# Interface replacements in a nanobody against a DUF7673 protein

The target is a DUF7673 domain-containing protein from Methylomonas.

Target sequence, possibly a single domain: MPTSAPIAVDALLQQLFEIDNERQVVTEAGIPALMRLADVAERDSGQANTVRCFLLGLYNGYRFPFNLVRLRGLDTTLFDDCMAVLTLDARATAREIHQYLGDGGDRFERWAQGGAA

Starting nanobody, numbered sequentially along the chain: QVQLQESGGGLVQAGGSLRLSCATSTHSLSSYSTAWFRQAPGKEREFVAVLFRIGGRTDYANSVKNRFTISRDNAKNTVYLQMNSLKPEDTAVYYCAAFTRRGGSSPGGLSVNWGQGTQVTVSS

All structures and outcomes here are computed predictions, and none has been measured.

## CDR2 and CDR3 contacts

Trial 1 combines F52R and L110K. Binder F52, in CDR2, rests on target L16, I19 and D20, and binder L110, in CDR3, on target L13 and F17. The prediction is reduced binding, so the starting design remains the incumbent, the best design so far. The variant has no reliable placement on the target, plausibly because charged side chains suit this largely nonpolar helical surface poorly, though neither replacement is isolated.

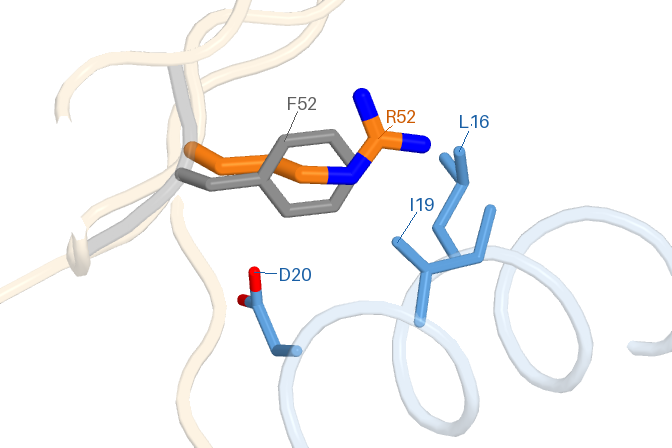
F52R beside target L16, I19 and D20, with the old side chain gray, the new one orange and target residues blue. Here and below, any dashes link polar atoms that lie close in one sampled model; some don't hold up in repeat predictions, and the text doesn't count them.

Trial 2 makes R57Y and R101K. Binder R57 lies near the like charge of target R23, while binder R101 contacts target F17 and forms a salt bridge with E28. In this variant, predicted recognition of the target improves, and both replacements are carried forward. Y57 lies against target R23, A92 and T93 and hydrogen-bonds to the backbone and side chain of T93; K101 keeps only the F17 contact. Exchanging repulsion for aromatic packing may outweigh the lost salt bridge, but the credit belongs to the pair.

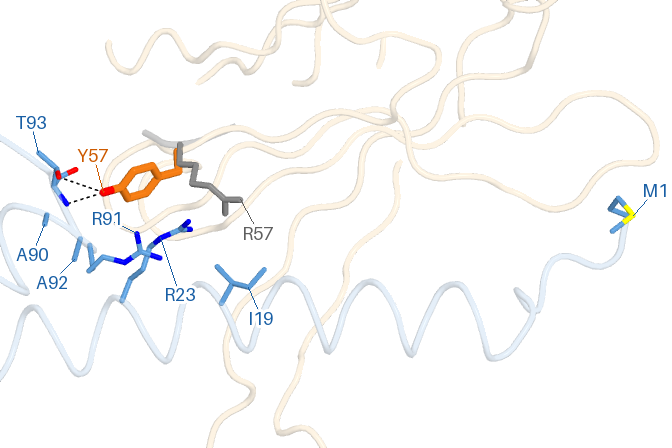
R57Y among target residues including I19, R23, A92 and T93.

Trial 3 pairs G55L with L110M. Binder G55 grazes target T93 and A94, and L110 now touches target L13, Q14 and F17. The pair is predicted to make the binder neither tighter nor looser and is not kept. L55 reaches target T27 and A94, but M110 gives up target Q14, and binder Y57 loses a hydrogen bond to target T93. These changes may cancel.

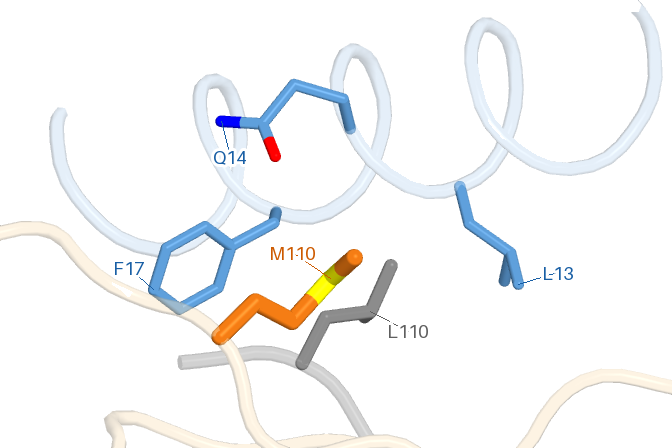
L110M beside target L13, Q14 and F17.

## Position 54 in CDR2

Trial 4 tests I54T with P107T. Binder I54 leans on target R23 and Q24, whereas P107, in CDR3, has no persistent target contact. As modelled, the pair renders the binder about as sticky as before, and the incumbent stands. T54 preserves the packing and adds hydrogen bonds to target D20, while T107 stays off the interface. The Y57 bond to target T93 again lapses, perhaps offsetting the new ones.

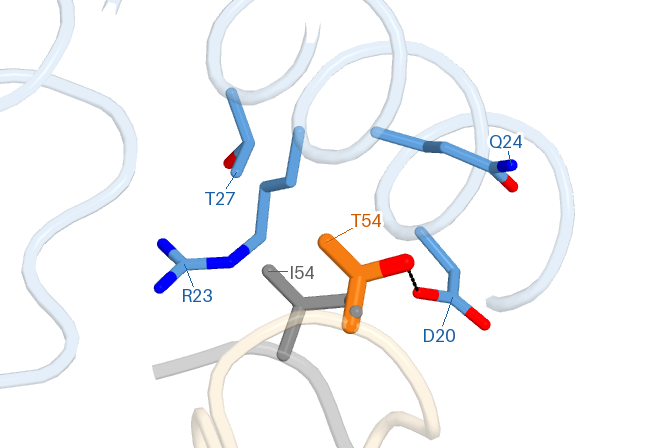
I54T with target D20, R23, Q24 and T27.

Trial 5 applies I54T alone, at the same contact with target R23 and Q24. Here the replacement keeps predicted binding about steady and is not adopted. The same hydrogen bonds appear and disappear, suggesting that P107T mattered little and that this site accepts a small polar side chain.

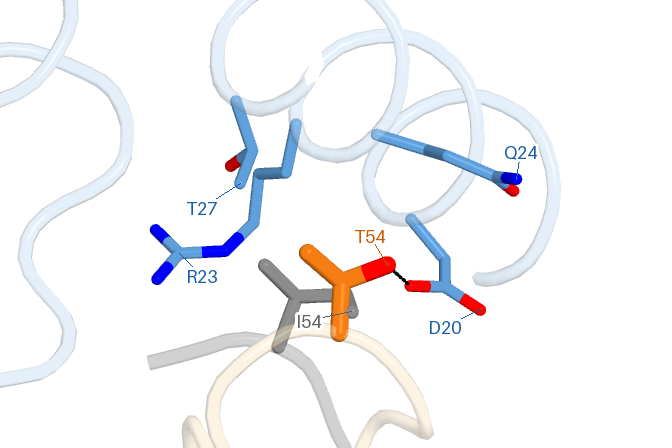
The single replacement I54T near target D20, R23, Q24 and T27.

## Around target F17 and D20

Trial 6 makes F99Q and L110Y in CDR3. Binder F99 covers target L13, L16 and F17, and L110 meets target L13, Q14 and F17. Introduced into the incumbent, the pair produces a large loss in predicted binding and is dropped. No dependable bound arrangement emerges. Putting a polar amide in place of a ring on this hydrophobic patch is a plausible cause, although L110Y may contribute.

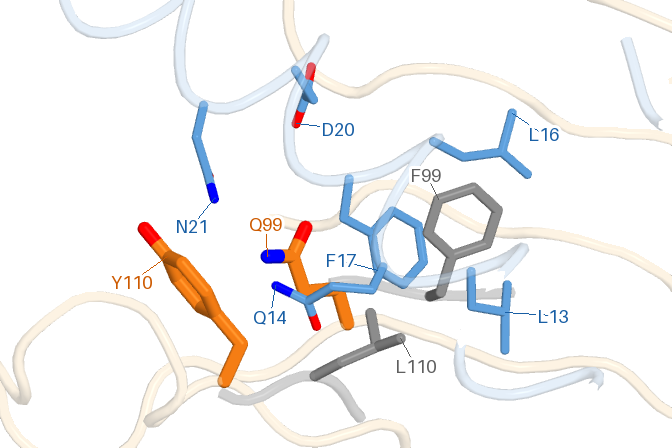
F99Q and L110Y with target residues including L13, L16 and F17.

Trial 7 introduces S33D and K101D. Binder S33, in CDR1, hydrogen-bonds to target D20, and K101 touches target F17. The prediction is essentially unchanged binding, so the incumbent stays. D33 sits against the like-charged D20 without the hydrogen bond, and D101 still touches F17. Binder I54 gains contact with target D20, while Y57 loses a bond to target T93 and framework W114 leaves target L13. The contacts do not explain why the repulsion is tolerated.

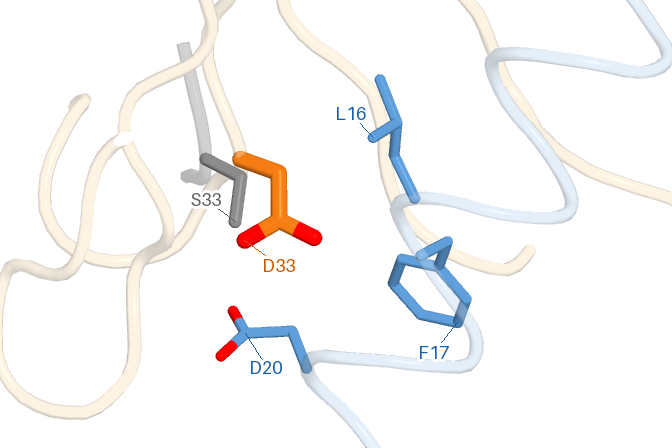
S33D near target L16, F17 and D20.

Trial 8 combines I54L and G109V. Binder I54 contacts target R23 and Q24, and G109, in CDR3, only brushes target F17. In this variant, computed recognition roughly equals that of the incumbent, which is retained. L54 trades target R23 for T27, V109 remains marginal, and Y57 loses a bond to target T93. The larger residue at 109 apparently buries little extra surface.

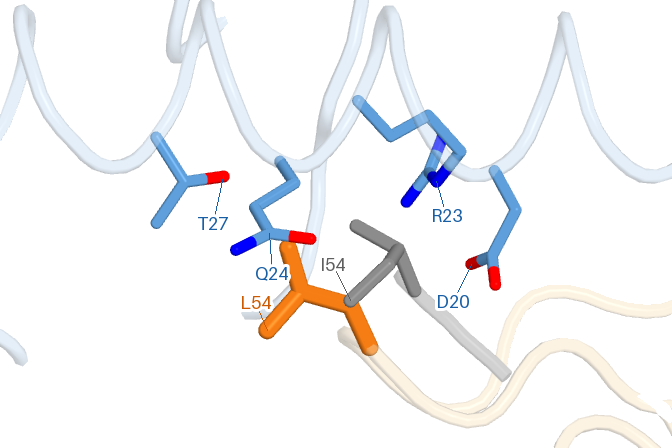
I54L beside target D20, R23, Q24 and T27.

## CDR2 beside target R23 and Q24

Trial 9 makes I54N and Y57D. Binder I54 rests on target R23 and Q24, and Y57 spans target R23, A92 and T93. The pair is expected to make a looser binder than the incumbent and is discarded. The bound position becomes uncertain. Short polar side chains probably sacrifice packing, and the earlier tolerance of threonine at 54 points tentatively toward Y57D.

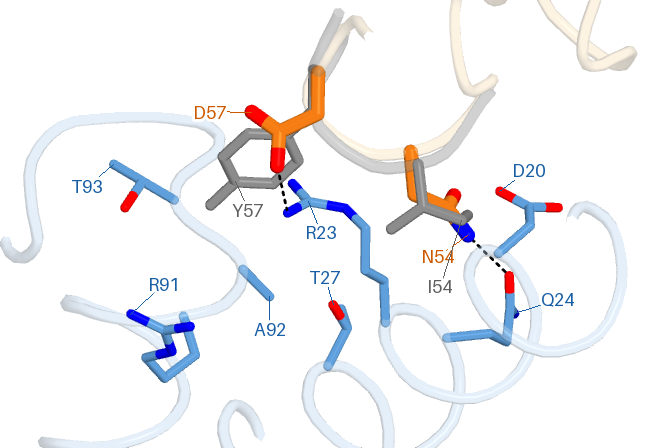
I54N and Y57D with target residues including R23, Q24, A92 and T93.

Trial 10 tests R53E with G55S. In the incumbent, binder R53 hydrogen-bonds to target Q24, and G55 skims target T93 and A94. In the prediction, the pair renders the binder less sticky, and it is set aside. No convincing complex forms. Glutamate may be repelled by target D20, the salt-bridge partner of R53 in the starting design, but an effect of G55S is not excluded.

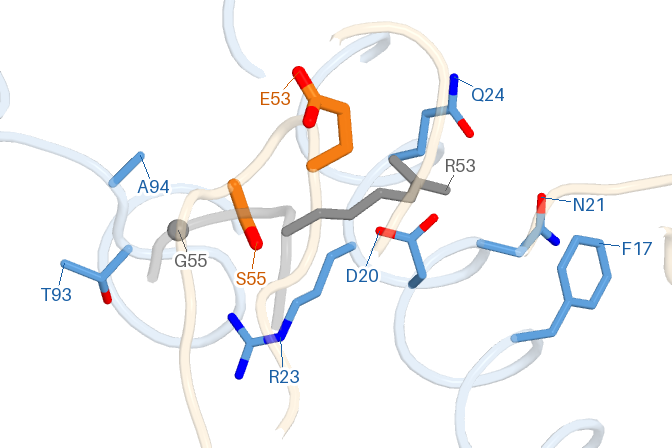
R53E and G55S near target residues including D20, Q24, T93 and A94.

## Along the target's helical face

Trial 11 makes the single replacement L110W, where the binder's leucine contacts target L13, Q14 and F17. Here the replacement raises predicted binding greatly and joins the incumbent. The binder shifts, and W110 lies across target F17, D20 and N21. Binder K101 gains a hydrogen bond to target N21, V112 reaches target F17, and F99 exchanges target L13 for D20. Binder F37 leaves target V9, and Y57 loses a bond to target T93. The broad indole ring probably supports a better fit farther along the helix, which the slimmer leucine and methionine do not provide.

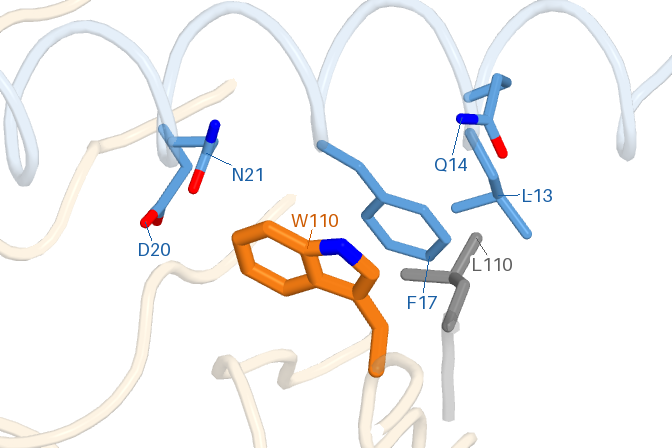
L110W with target L13, Q14, F17, D20 and N21.

Trial 12 pairs R53K with I54T. Binder R53 now packs against target D20, forms a salt bridge with it and hydrogen-bonds to Q24. Binder I54 touches target R23 and Q24, with a backbone hydrogen bond to R23. Introduced into the incumbent, the pair produces a loss in predicted binding and is not kept. K53 only touches D20, and T54 contacts target R23 and T27 without the backbone bond. The binder shifts, bringing V112 onto target L13 but drawing F99 off target D20 and W110 off target N21. Lysine may fail to reproduce arginine's branched bonding, although I54T was neutral only before W110 was present.

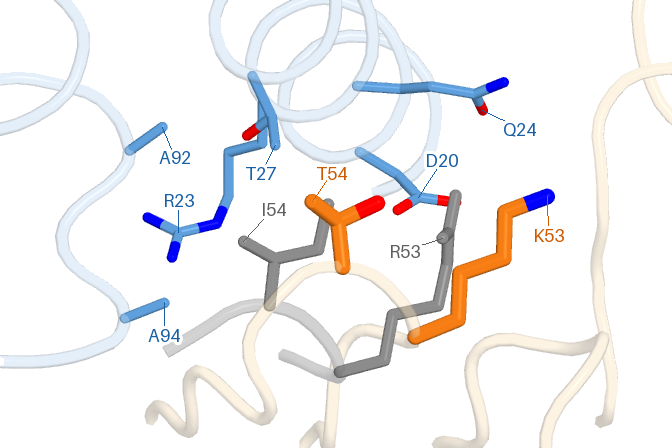
R53K and I54T beside target residues including D20, R23, Q24 and T27.

Trial 13 combines Y57P with the reversion W110L. Binder Y57 now rests on target R23, and W110 on target F17, D20 and N21. The prediction is greatly reduced binding, and the incumbent holds. P57 still touches R23, but the binder moves and L110 returns to target L13, Q14 and F17. Binder F99 loses target D20, and K101 its bond to target N21. This fits the value of tryptophan seen in trial 11, though proline may also strain CDR2.

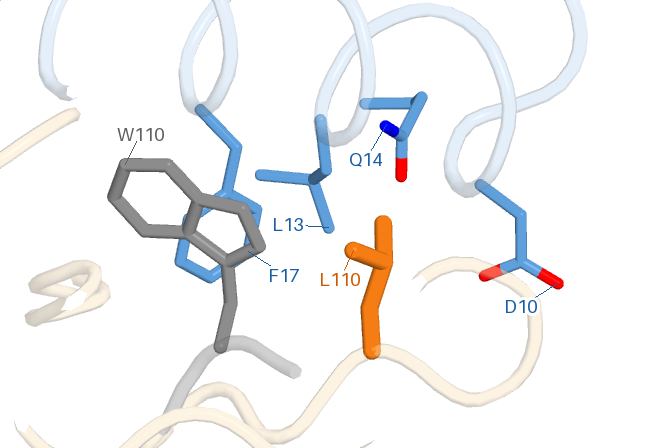
W110L near target D10, L13, Q14 and F17, with the old binder laid onto the new pose.

Trial 14 makes V50A and V112T. Binder V50, in CDR2, contacts target L16, and V112, in CDR3, contacts target F17. In this variant, predicted recognition improves over the incumbent, and both replacements are carried forward. A50 scarcely reaches L16, and T112 settles on target L13. Binder F37 gains target L16 and Y57 gains target I19, while R53 loses its packing against target D20 but keeps the salt bridge. The smaller alanine may let nearby aromatic residues approach the helix, but its effect is not separated from that of V112T.

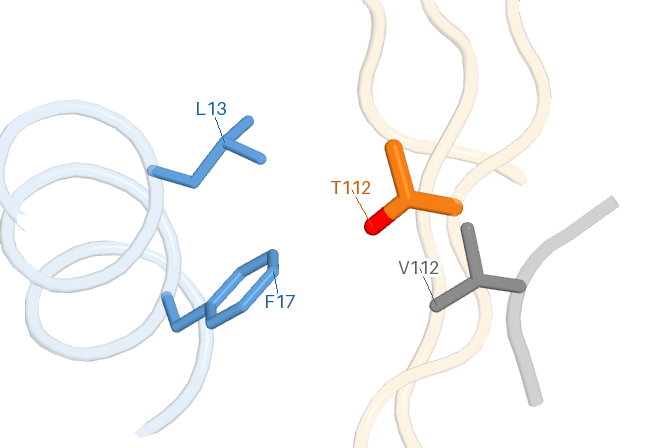
V112T beside target L13 and F17.

Trial 15 tests F52R with F99Y. Binder F52 covers target L16, I19 and D20, and F99 covers target L16 and F17. The pair is predicted to make a far looser binder and is rejected. The variant cannot be placed with confidence. Burying a charge and a hydroxyl around target L16 is probably costly, though their shares are unknown.

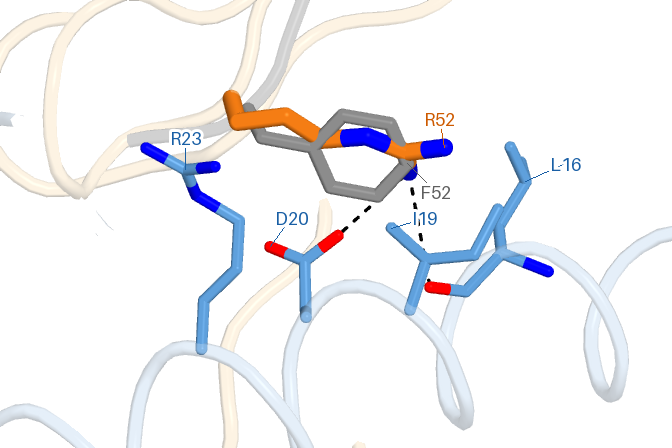
F52R with target L16, I19, D20 and R23.

Trial 16 applies R53N alone. Binder R53 forms a salt bridge with target D20 and a hydrogen bond with target Q24. As modelled, the replacement renders the binder less sticky, and the incumbent is retained. N53 makes no lasting target contact, suggesting that asparagine lacks the reach and charge this site favors.

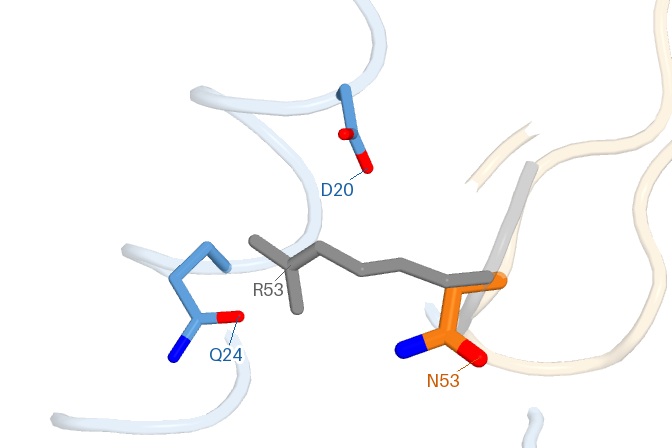
R53N near target D20 and Q24.

## The resulting interface

The overall best design comes from trial 14 and carries V50A, R57Y, R101K, L110W and V112T. It is predicted to bind far better than the starting nanobody, with a confidently modelled interface.

Final sequence: QVQLQESGGGLVQAGGSLRLSCATSTHSLSSYSTAWFRQAPGKEREFVAALFRIGGYTDYANSVKNRFTISRDNAKNTVYLQMNSLKPEDTAVYYCAAFTKRGGSSPGGWSTNWGQGTQVTVSS

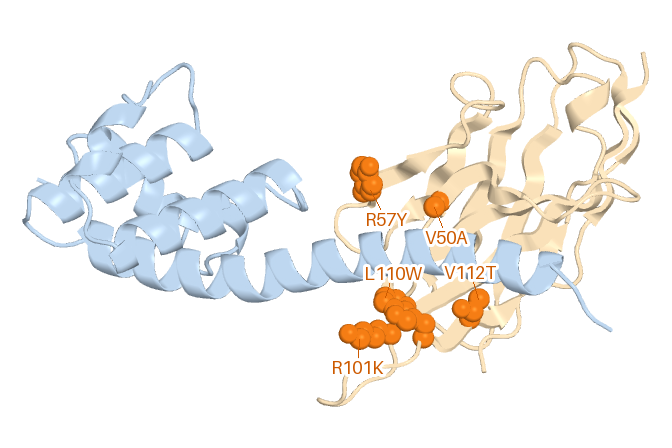
The whole final complex, with the target pale blue, the binder pale orange and side chains that differ from the start as orange spheres.

The predictions favor aromatic coverage of the target's helical face from V9 to N21. Binder framework residues F37, F47 and W114 together cover target V9, L12, L13 and L16, while binder F52 and F99 flank target L16. Tryptophan at binder position 110, over target F17, D20 and N21, is the only gain traced to a single replacement. At the polar end, the predictions favor arginine at binder 53 to engage target D20 and Q24.

Tyrosine at binder 57, against target I19 and R23, is favored together with lysine at 101, which bonds to target N21. Alanine at binder 50 and threonine at 112 are likewise supported as a pair. Binder positions 33, 54, 55, 101, 107 and 109 tolerate some variation without predicted benefit, at least before W110 is introduced. The predictions disfavor giving up binder R53 or W110, as well as combinations that put charged or more polar groups at 52 and 99 or remove the ring at 57.